User: The target is an ArsR/SmtB family metalloregulator transcription factor: MHNSTEQLLDHILQAGICSKADLEGSSKLLRTFEDPVKEDEIRNTEKKIKALSDATRLKIFLLILRGEKCVCEIEYLFKIPQSTVSRNLGILENSGLIRKRKKGKWVYYSINDSNFGDFMKRTCGVE
The starting minibinder is: PSREEIRRARRAFRAAFGLAIRYFRSFSRSSRRDYEDLAFFLKLMSLALRAFLRLRRERRRAS
Where do they meet?

Reply: The binder's first helix lies against target residues including L13, G16 and L30. Its second runs along target I42 to A55 and reaches L58 and L62. All structures and binding effects here are computed, so experiments might show otherwise.

User: The starting design is our reference. Binder R56 hydrogen-bonds to the backbone of target F33 and D35 and rests against E39. Would R56->L bind better or worse?

Reply: Worse than the reference, the predictions say. The pose shifts, and leucine only grazes target F33 and I42. Its side chain cannot donate hydrogen bonds, which probably explains the loss.

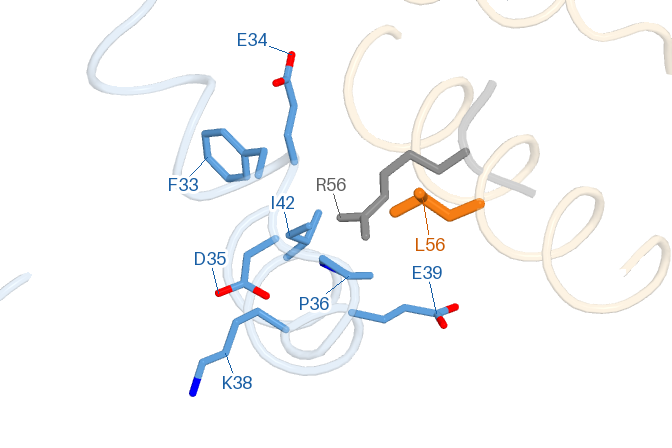
R56->L near target F33, D35 and E39, with the old side chain gray, the new one orange and target residues blue. Only one of the repeated predictions is pictured each time, with dashes for its possible hydrogen bonds; only those that persist from model to model count as bonds in the text.

User: Binder L49 packs against target T45 and E46. Should I expect L49->T to boost binding?

Reply: No, expect a steep decline. No reliable pose emerges. Threonine is shorter and more polar, and probably covers this part of the target helix poorly.

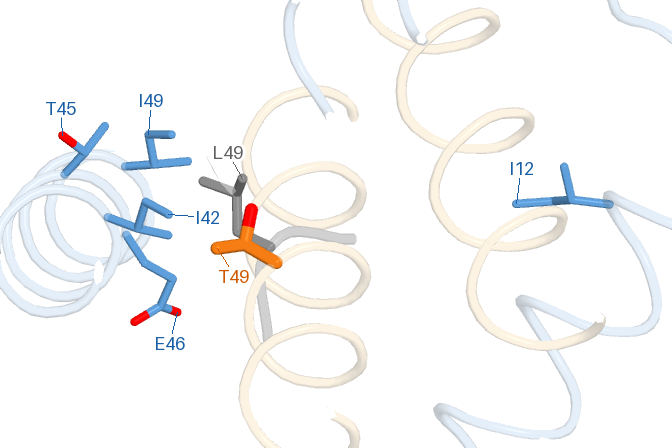
L49->T with target T45, E46 and I49.

User: Binder K43 makes a backbone hydrogen bond to target S53, and M45 touches target I49. Weaker or stronger with K43->T/M45->F?

Reply: Much weaker, as modelled, with no dependable placement. A rigid ring may not fit where flexible methionine did, or threonine may unsettle the helix. The effects cannot be separated.

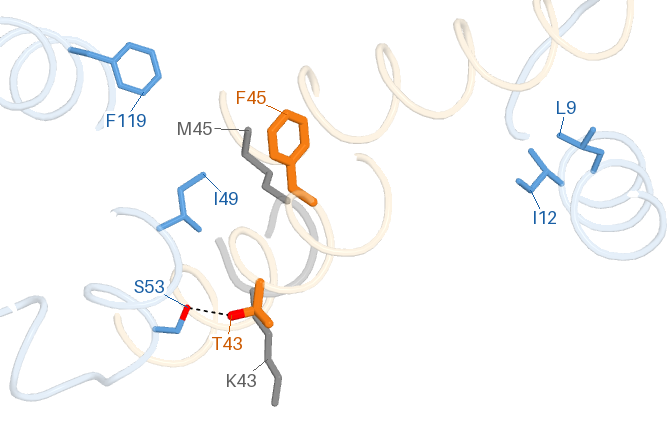
K43->T/M45->F with target I12, I49 and S53.

User: Binder R25 hydrogen-bonds to target G16's backbone and forms a salt bridge with D22. Assess whether R25->I gains or loses affinity.

Reply: It is predicted to lose a great deal, and its pose is uncertain. Isoleucine can make neither polar interaction, which plausibly contributes.

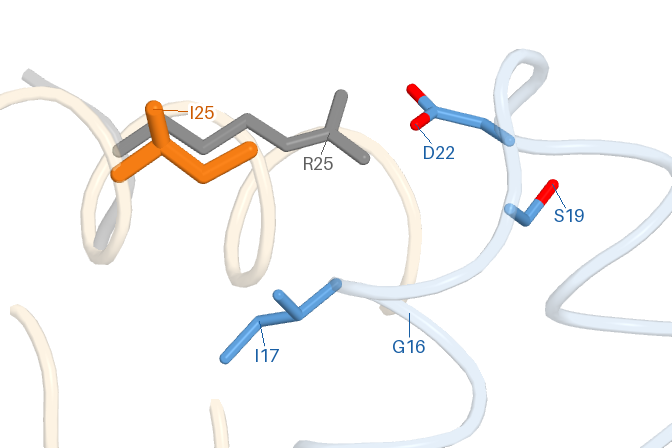
R25->I, laid onto the reference pose, with target G16 and D22.

User: Binder R50 lies against target E46, near the like charge of target K50. Would R50->K tighten or loosen the grip?

Reply: Loosen it, according to the model. Lysine keeps both neighbors, including the unfavorable charge pairing, while the pose shifts. The contacts do not explain the decline.

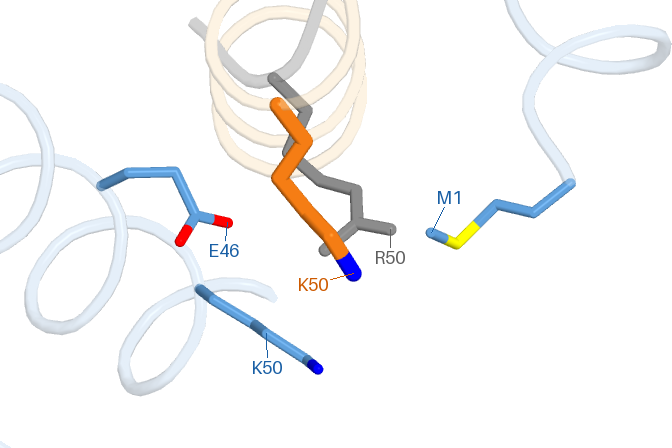
R50->K with target E46 and K50.

User: Binder L55 touches target L30, and R59 brushes target E34. Hypothetically, would L55->S/R59->F make binding worse or better?

Reply: Far worse, in prediction, with no trustworthy pose. Serine gives up a hydrophobic contact, and phenylalanine removes a positive charge beside an acid. Either could be responsible.

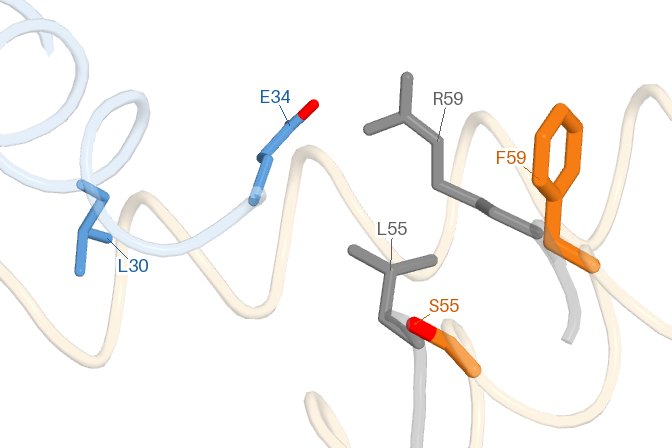
L55->S/R59->F with target L30 and E34.

User: Binder F24 packs against target L13 and T123, while F27 has no steady partner. Would F24->V/F27->W bind better or worse?

Reply: It is predicted to bind worse. In a shifted pose, tryptophan reaches target C124, but valine keeps only T123. Losing the large ring's reach to L13 may outweigh the new contact.

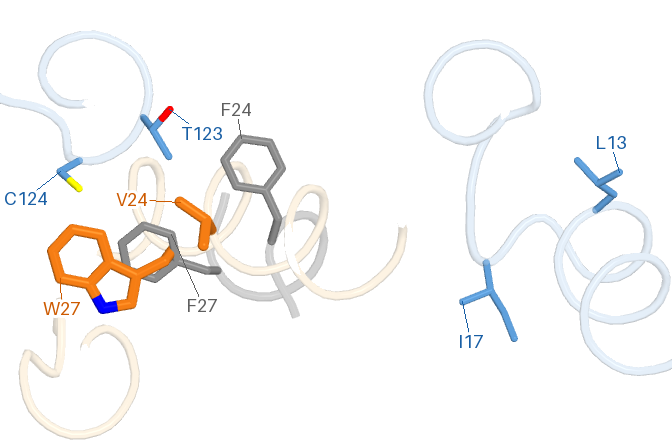
F24->V/F27->W with target L13, T123 and C124.

User: Back to binder K43, bonded to target S53, and L49, against target T45 and E46. Should I expect a boost from K43->E/L49->Q?

Reply: No, expect a large decline, with no convincing pose. A second polar replacement fits the idea that position 49 needs hydrophobic bulk, though the charge reversal at 43 could also hurt.

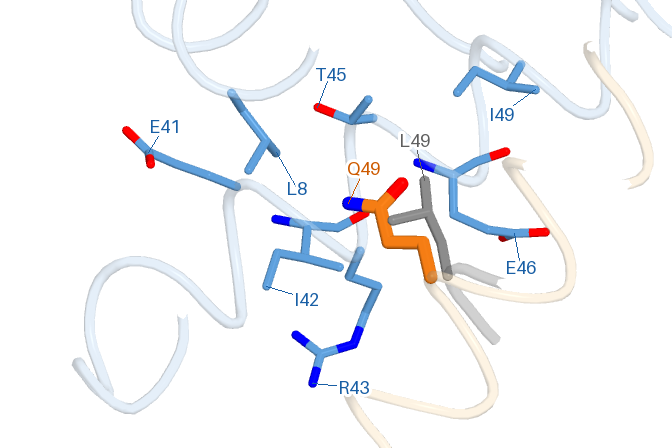
L49->Q, laid onto the reference pose, with target I42, T45 and E46.

User: Binder A39 sits against target S53, D54 and A55, and F24 against target L13 and T123. Weaker or stronger with F24->L/A39->S?

Reply: Weaker, as computed. The pose shifts, and serine keeps alanine's neighbors. Leucine, like valine earlier, loses target L13, suggesting that position 24 needs the ring, although serine may share the blame.

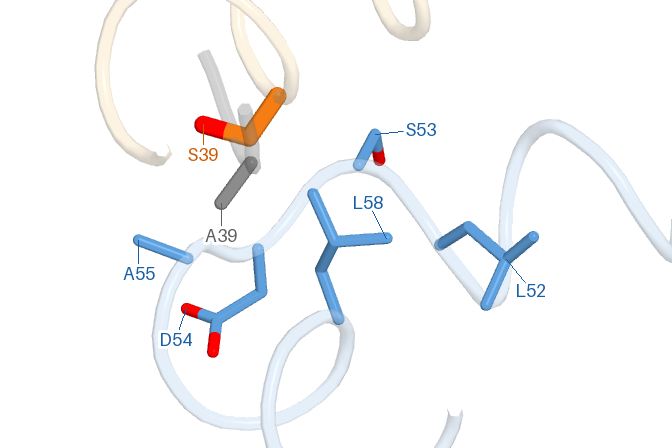
A39->S with target S53, D54 and A55.

User: Binder I21 rests on target G16, and L38 on target L58 and C124. Is I21->H/L38->M likely to gain or lose affinity?

Reply: Likely to lose it, in the model. The binder shifts, with methionine keeping both partners and histidine holding none steadily. Glycine leaves the target backbone exposed, and isoleucine may cover it better, but neither substitution is isolated.

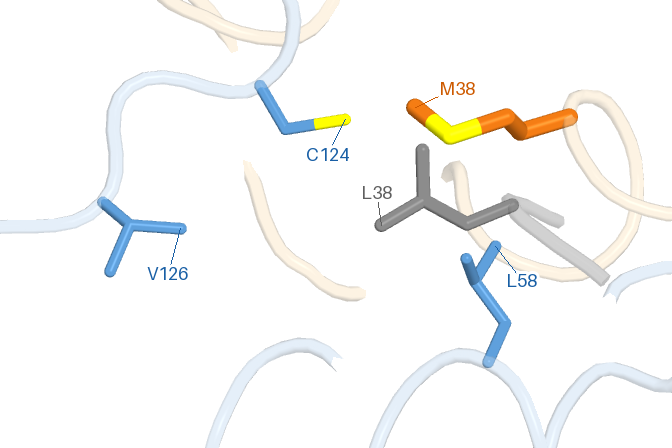
L38->M with target L58 and C124.

User: Binder R25 engages target G16 and D22, and R56 engages target F33, D35 and E39. Would R25->L/R56->M tighten or loosen the grip?

Reply: The predicted grip loosens. In an altered pose, leucine just brushes target T123 and methionine F33. Losing the arginines' polar bonds is the likely cost, though the contacts do not explain why R25->I alone fares even worse.

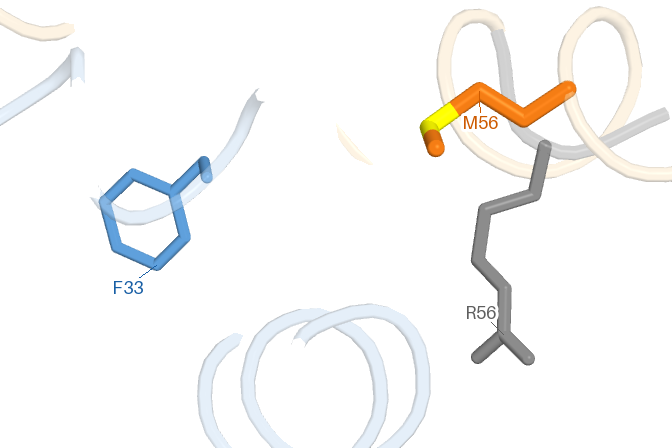
R56->M with target F33, the old binder laid onto the new pose.

User: Binder L44 has no steady target contact. Would L44->H make binding worse or better?

Reply: Far better, by prediction, so this becomes the reference. Histidine has no steady contact either. Elsewhere, binder F27 gains target C124, F41 gains target L13 and M45 gains target I12, while R25 loses its salt bridge to target D22. The benefit seems indirect, perhaps from how the helices settle.

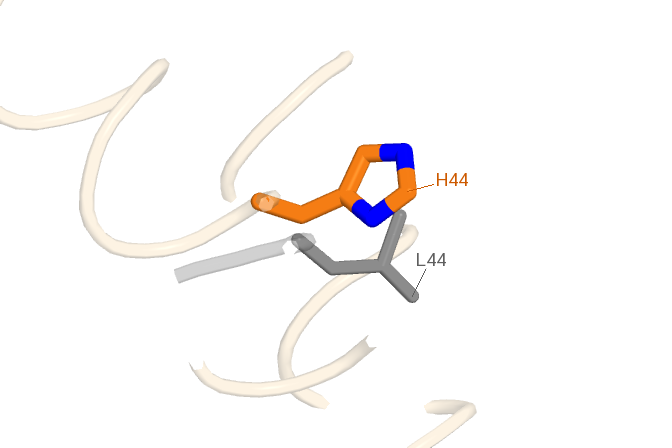
L44->H, with no target residue close enough to draw.

User: In this reference, binder Y35 packs against target L58, K59 and L62. Would Y35->L bind better or worse?

Reply: Much worse than the reference, the model suggests, and no reliable pose remains. Leucine probably cannot span the two leucines and lysine's hydrocarbon stem as the broad ring does.

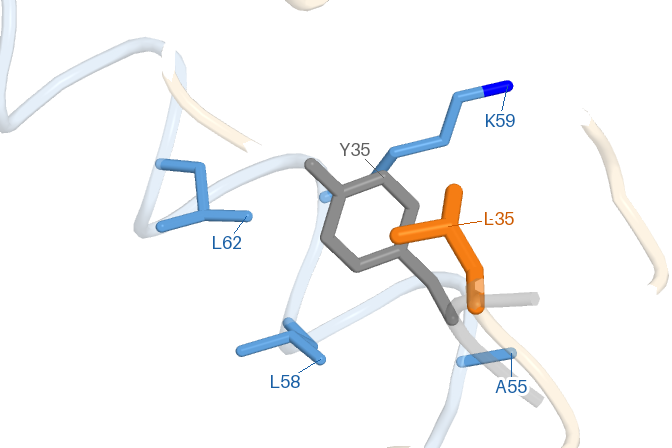
Y35->L with target L58, K59 and L62.

User: Binder R56 now bonds to target D35's backbone and touches E39, with Y35 placed as before. Should I expect Y35->L/R56->A to boost binding?

Reply: No, expect a sharp decline, again without a credible pose. Alanine cannot replace arginine's hydrogen bond, but Y35->L alone does comparable damage, so alanine's share is unknown.

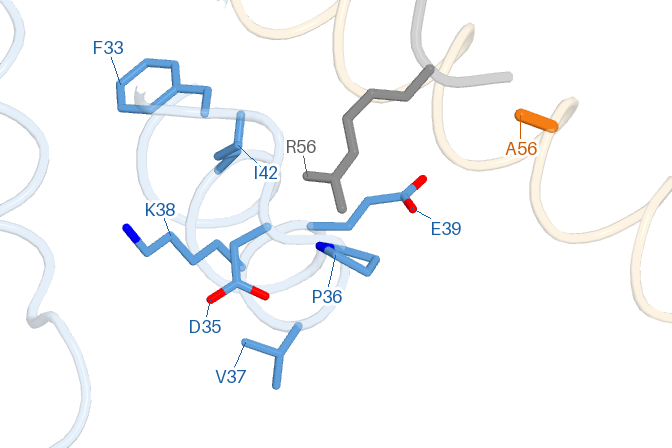
R56->A, laid onto the reference pose, with target D35 and E39.

User: Binder F17 touches target A15, G16, G25, S26 and L29, while F40 has no steady partner. Weaker or stronger with F17->L/F40->R?

Reply: Stronger, as predicted, and both substitutions join L44->H in the reference. Leucine contacts target I12 and S26, while arginine finds no steady partner. Binder L55 regains target L30, though F13 and R14 lose contacts. A smaller side chain may seat better at 17, or arginine may better suit an exposed position, but neither can be credited alone.

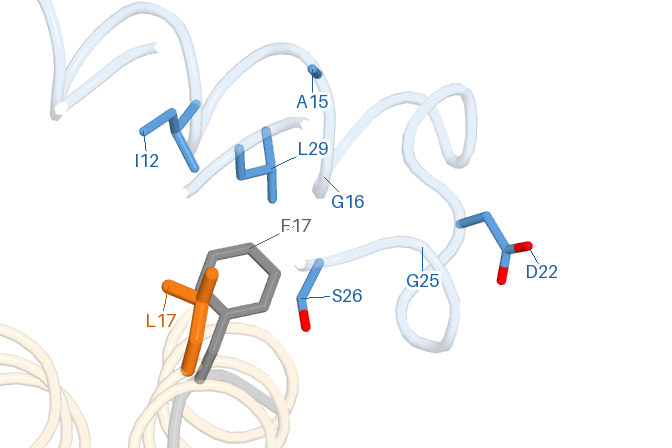
F17->L with target I12, G16, S26 and L29.

User: Binder Y35 still meets target L58, K59 and L62, and L55 meets target L30. Assess whether Y35->L/L55->D gains or loses affinity.

Reply: A heavy loss is predicted, with the placement unresolved. Aspartate puts charge beside a hydrophobic partner, but losing the tyrosine could account for the result by itself.

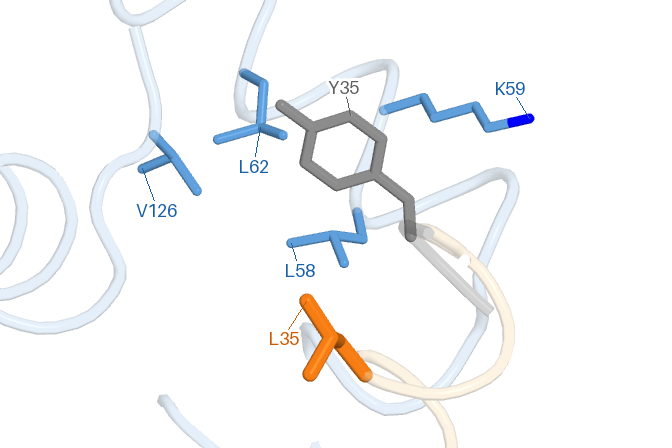
Y35->L, laid onto the reference pose, with target L58, K59 and L62.

User: Binder I21 still rests on target G16. Would I21->Q tighten or loosen the grip?

Reply: Loosen it, the predictions indicate. Glutamine makes no steady contact, and the shifted binder loses its links from F13 to target L30, F24 to target L13 and R25 to target G16. Together with the histidine variant, this suggests that a nonpolar residue here helps seat the first helix.

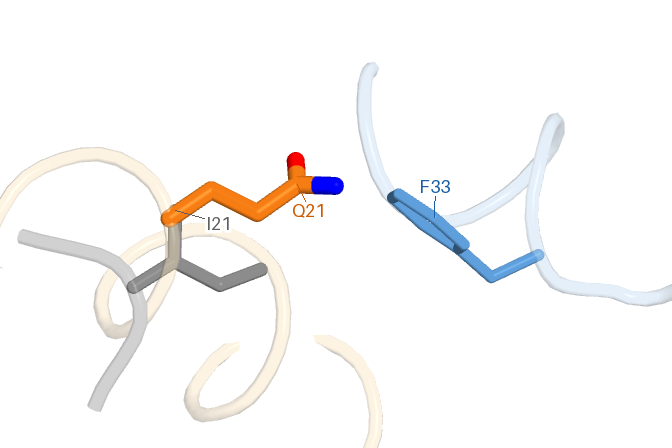
I21->Q with target F33, the old binder laid onto the new pose.

User: Which design is best overall?

Reply: The one carrying F17->L/F40->R/L44->H, predicted to bind far better than the start, with a confidently modelled interface: PSREEIRRARRAFRAALGLAIRYFRSFSRSSRRDYEDLARFLKHMSLALRAFLRLRRERRRAS

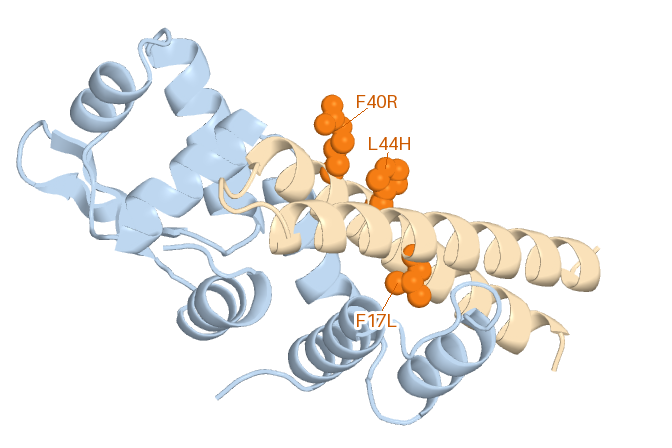
The final complex, with the target pale blue, the binder pale orange and side chains that differ from the start as orange spheres.

User: What does this target want from a binder?

Reply: The predictions favor hydrophobic packing along both helices. Single substitutions support an aromatic Y35 against target L58, K59 and L62, a nonpolar L49 against target I42 and E46, and I21 over target G16. Paired substitutions give less certain support to binder F24 at target L13 and L55 at target L30. Binder L42, F52 and L53 also pack extensively but go untested.

They also favor arginine at binder 25 and 56, where it hydrogen-bonds to the target backbone, at G16 and V37 in the final design, and arginine over lysine at 50. The predicted gains come from histidine at 44 and from leucine at 17 together with arginine at 40, so positions without steady target contact deserve attention too.

The changes the predictions disfavor are shrinking the rings at 24 and 35, making 21, 49 or 55 polar, and trading the backbone-binding arginines for nonpolar residues.